Mutating a nanobody against the flagellar chaperone FliS

The target was the flagellar secretion chaperone FliS from Nitrospinota: MVPNNYYNEYRRNQISTSSQGKLILMMYDGAIQFAGMAAKALDADDLPKKGKYIQKTHDIINELSCSLDVKKGGEVAVKLENLYQFILNQLILANIKSDRKALDSTIRILVVLREAWETIINKTAHSAGSPASQPGAPAPQSITAKC

The starting nanobody, numbered sequentially rather than by an antibody scheme, was: DVQLVESGGGLVQAGGSLRLSCAASGFTFSRYIMYWGRQAPGKGREWVSGISPRGGITAYASSVKGRFTISRDNAKNTLYLQMNNLKPEDTALYYCVKFDPLALLLGSSASEYAYWGQGTQVTVSS

Every structure and binding outcome here is a computed prediction, not a measurement.

For the S52R/F99L/P101F mutant, predicted affinity declined sharply. In the starting binder, S52 in CDR2 hydrogen-bonded to target E63, while F99 and P101 in CDR3 lay against target Q20, I24 and W117. The mutant could not be placed reliably, so crowding by arginine or phenylalanine is only a guess. The starting design remained the template, the best design so far.

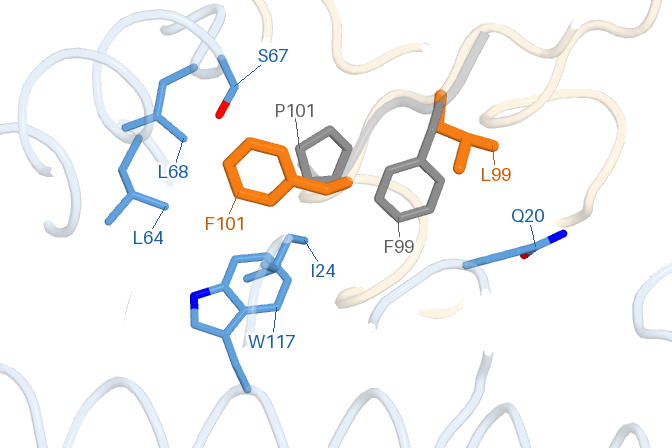
P101F and F99L, overlaid on the earlier pose near target Q20, I24 and W117, with old side chains gray, new ones orange and target residues blue. In every panel, a dashed line is a polar contact in that particular model; the text follows the consensus of the predictions, so the two can differ.

Applied to this binder, T58R/L102T/A114D was predicted to benefit binding. L102 had touched target L68, G73 and A77; the polar threonine instead hydrogen-bonded to the backbone of target D69, in a loop. Binder D114 bonded to target Q20, while binder R58 made no lasting contact. The pose shifted, adding a salt bridge between binder D100 and target K72. These polar gains plausibly helped, and the mutant became the template.

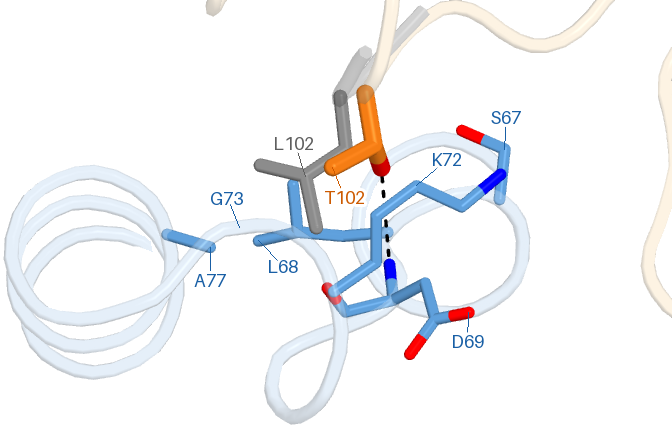
L102T beside target L68, D69, K72 and G73.

For the binder in complex with FliS, P101L/L104F/A110S/D114F was modeled as an affinity-enhancing change. L101 settled against target I24, S67 and W117, which proline had only grazed. Binder F104 kept target W117 and T124 and exchanged I120 for I24 and I121. Binder F114 rested on target Q20, and binder S110 stayed clear. The larger side chains probably filled the hydrophobic patch around target W117 better. All four mutations were carried forward.

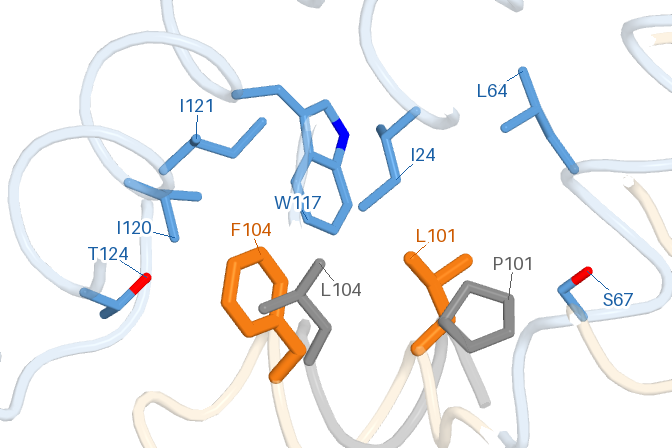
L104F and P101L with target I24, S67, W117 and I121.

S52D/R58N/L105I/F114W in the binder was predicted to weaken binding greatly, and the template stood. No dependable pose emerged. Aspartate at binder position 52 would put a negative charge beside target E63, a likely source of repulsion. However, L105I might also have disturbed packing against target V76 and W117, and the other mutations cannot be excluded.

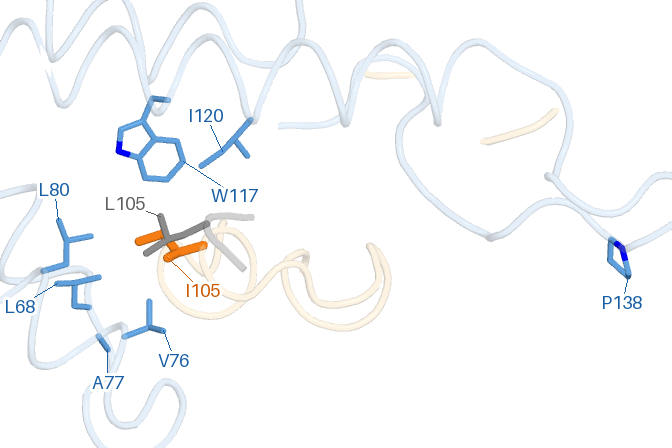
L105I near target V76, L80 and W117.

The R31F/I57M/Y113F substitutions reduced predicted affinity and were dropped. R31 in CDR1 had hydrogen-bonded to the backbone of target C66 and L68, which a phenylalanine side chain cannot do. Removing the hydroxyl of binder Y113 likewise removed a bond to target Q20. Binder M57 kept target M27 but traded L23 for M26. The lost hydrogen bonds offer the simplest explanation.

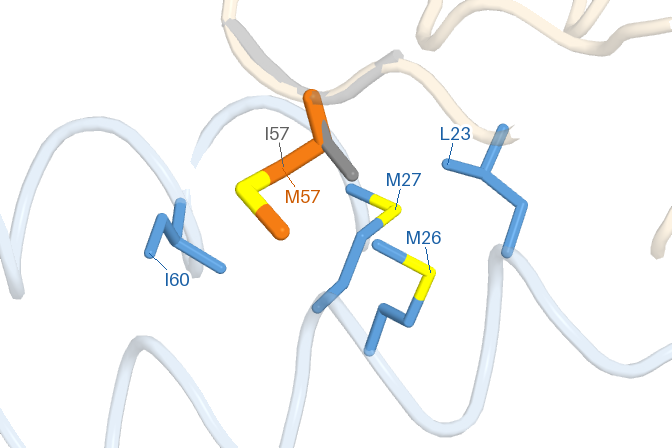
I57M among target L23, M26, M27 and I60.

For mutant I57F/T102L/F104L/F114D, predicted affinity went far down, leaving the template unchanged. Leucine at 102 gave up the backbone bond to target D69, and leucine at 104 reached target W117 and I120 but no longer I24, I121 or T124. Binder F57 kept the same partners, and D114 regained its bond to target Q20, so the reversions at 102 and 104 were the likelier causes.

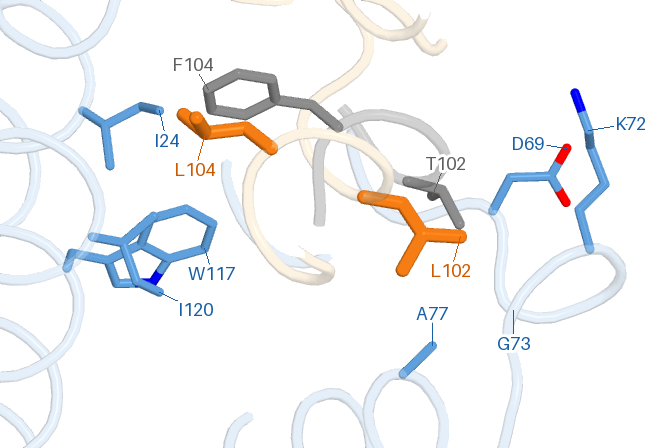
F104L and T102L near target I24, D69, K72 and W117.

For the I33L/S108L mutant, predicted affinity held about steady, and neither mutation was kept. Although the pose shifted, leucine at 33 touched target L23 just as its isomer had. Binder position 108 had no stable contact with either side chain, which fits the lack of effect.

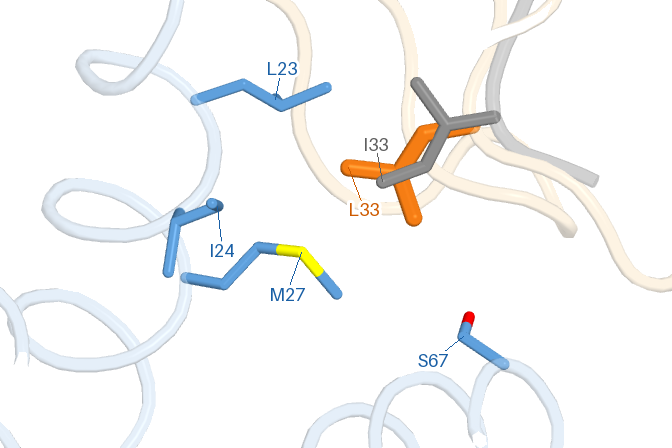
I33L beside target L23, I24 and M27.

Applied to the template, S52T/R54Q was predicted to be beneficial for binding. T52 preserved the hydrogen bond to target E63 and, with its extra methyl group, reached target L23 as well as M27. Binder position 54 bonded to target E63 through its backbone, so that bond survived the change. Binder F104 also picked up target I120. Snugger packing may explain the gain, and this mutant became the template.

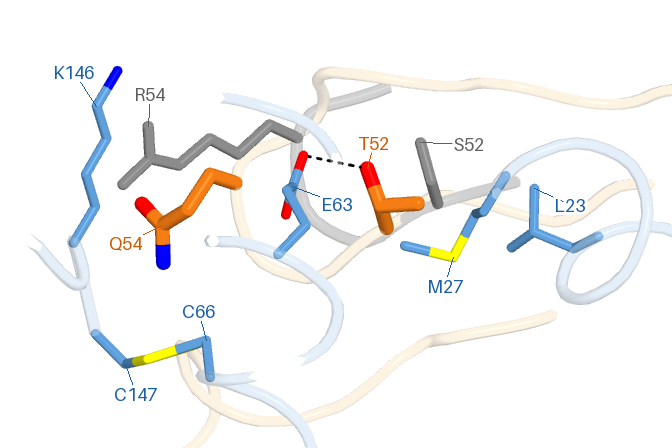
S52T and R54Q with target L23, M27 and E63.

In the modeled complex, Y35H/P53G/I57L/F114L was an affinity-reducing change and was set aside. The shorter H35 lost tyrosine's bond to the backbone of target Q20, and binder L57 lost target L23. Binder G53 traded packing against target C66 for a backbone bond to E63, perhaps at the price of a floppier CDR2. As the pose moved, binder R31 also lost its bond to target L68.

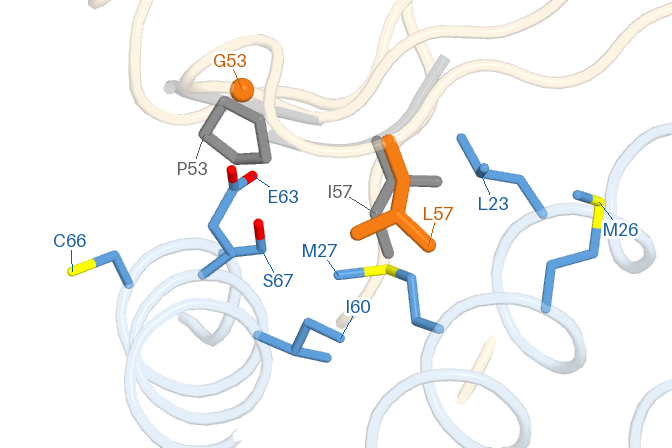
I57L and P53G near target L23, M27, E63 and C66.

T52S/Q54N/L101P/T102A in the binder weakened predicted binding severely and was discarded. P101 kept target S67 but lost I24 and W117, while binder A102, lacking a hydroxyl, lost the bond to target D69. In CDR2, N54 gained a bond to target E63 as binder S52 and G56 lost theirs. That gain apparently could not offset losses across both loops.

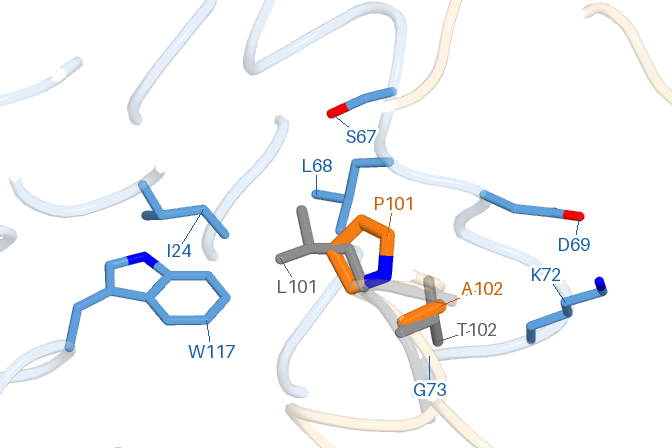
T102A and L101P beside target I24, S67, D69 and W117.

The T52D/L101G substitutions greatly reduced computed affinity, so the template stayed. Without a trustworthy pose, any explanation rests on the old contacts. Aspartate again replaced a hydroxyl next to the target's acidic E63, and glycine removed the side chain that had covered target I24 and W117. Either could have been costly.

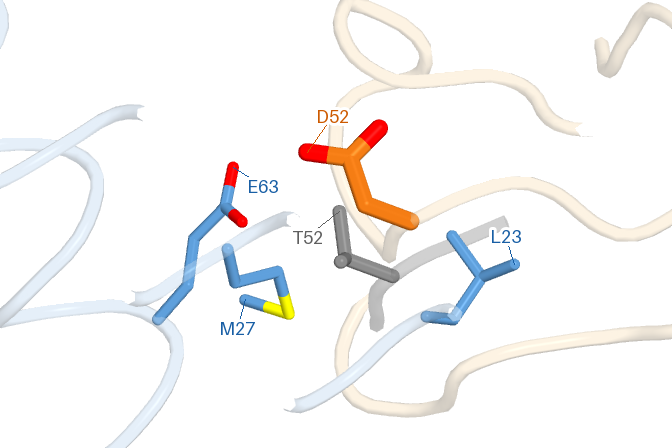
T52D near target L23, M27 and E63.

For mutant T52S/F114E, predicted affinity was roughly flat, and the template was retained. S52 lost target L23 but still bonded to E63, suggesting that the hydroxyl mattered more than the methyl. Binder E114 formed a hydrogen bond to target Q20 while binder Y35 lost one, so the changes may have balanced.

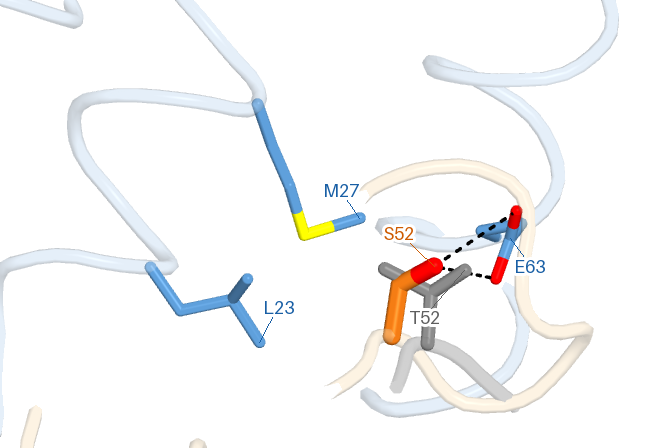
T52S with target L23, M27 and E63.

For the R31I/T102W/F104V mutant, predicted affinity declined steeply, and nothing was carried forward. I31 and W102 lost the bonds to the target backbone at C66, L68 and D69. The small binder V104 no longer reached target I24, W117, I120 or I121. Tryptophan touched a broader surface than threonine had, but that evidently did not compensate.

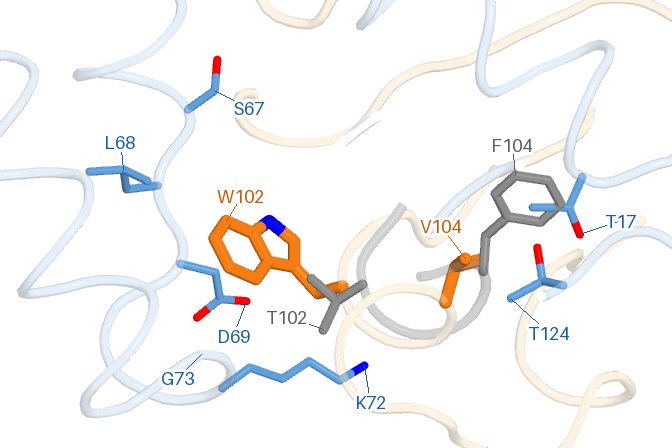
T102W and F104V near target T17, D69, K72 and T124, with the old binder overlaid on the new pose.

Applied to the template, I33L/T52S/L106V/F114D was predicted to benefit binding. The mutated residues' own contacts do not explain why: L33, S52 and V106 kept target L23, E63 and G73 respectively, and binder D114 had no steady partner. The shifted pose may have mattered, since binder W47 and F99 gained contacts with target Q20, and binder A59 with target L23, although binder Y35 and G56 lost hydrogen bonds. This mutant became the template.

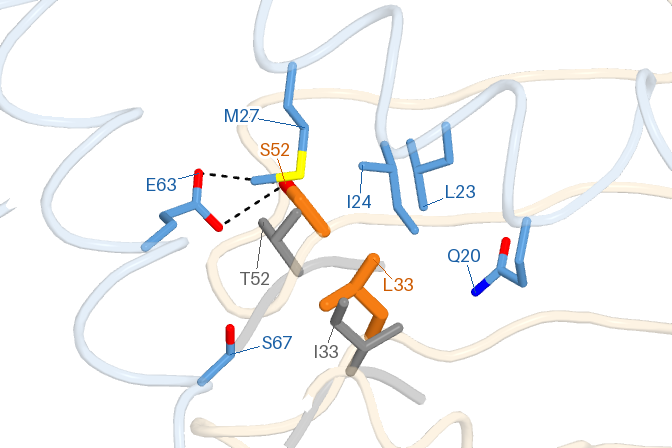
T52S and I33L among target Q20, L23, M27 and E63.

For the binder in complex with FliS, R31A/M34N/G56N/D100E was computed to be affinity-reducing and was not adopted. A31 bonded through its backbone to target S67 but lost arginine's bonds to target C66 and L68. Binder E100 kept the salt bridge, and N56 added a bond to target E63. Losing arginine, or binder W47's bond to target Q20, may have outweighed this; M34N also altered a position usually buried in the nanobody core.

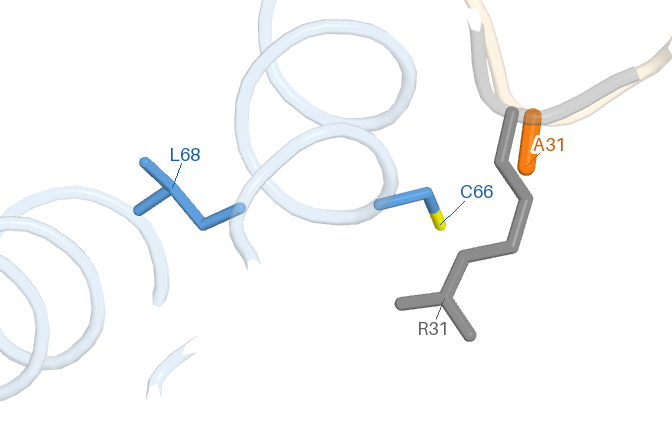
R31A beside target C66 and L68.

Y35I/V106S in the binder was predicted to weaken binding greatly, and the template stood. I35 still touched target Q20, but the polar binder S106 only brushed target G73. Binder W47 lost its bond to target Q20, and binder I57 and A59 lost target L23. Despite new hydrogen bonds from binder G56 and D114, the smaller side chains may have supported the interface less well.

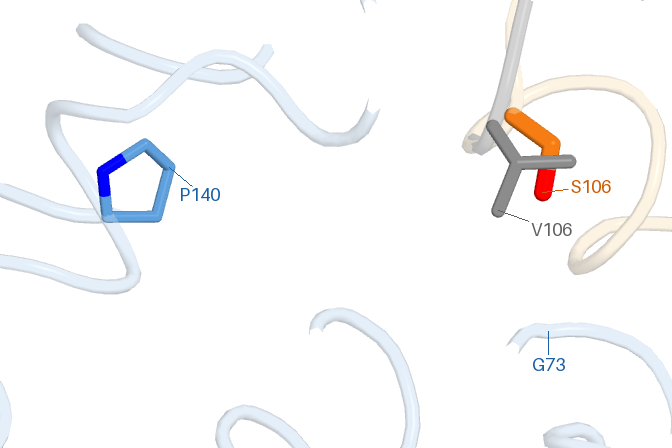
V106S near target G73 and P140.

The best design overall carried I33L/R54Q/T58R/P101L/L102T/L104F/L106V/A110S/A114D, had a confidently modeled interface, and was predicted to bind far better than the start: DVQLVESGGGLVQAGGSLRLSCAASGFTFSRYLMYWGRQAPGKGREWVSGISPQGGIRAYASSVKGRFTISRDNAKNTLYLQMNNLKPEDTALYYCVKFDLTAFLVGSSSSEYDYWGQGTQVTVSS

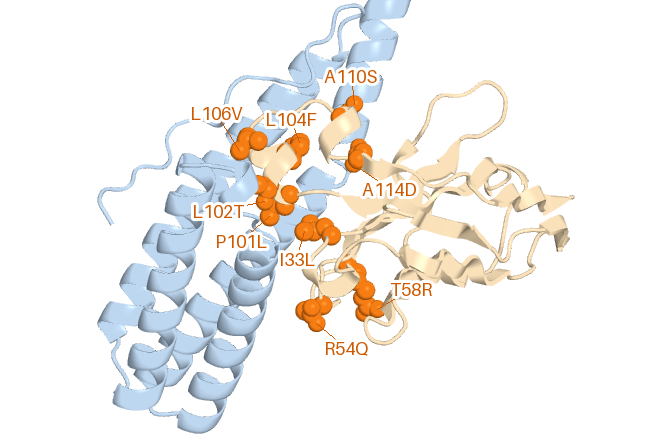
The final complex, with the target pale blue, the binder pale orange and side chains that differ from the start as orange spheres.

Taken together, the predictions favored large hydrophobic binder residues, L101, F104 and L105, over the helical surface formed by target I24, V76, W117 and I121. Along target C66 to K72 they favored polar partners: binder R31 and T102 for hydrogen bonds to the backbone, and an acid at 100 for the salt bridge. Target E63 was best matched by serine or threonine at binder position 52, with binder I57 covering target L23, M26 and M27 nearby. The binder's aromatic Y35, W47 and F99 surrounded target Q20, while binder position 114 tolerated varied chemistry.

The predictions disfavored designs with a charge at binder position 52, smaller side chains at 35, 101 or 104, serine at 106, or no hydrogen-bonding side chain at 31 or 102. Because every mutant combined mutations, each of these preferences remains an inference.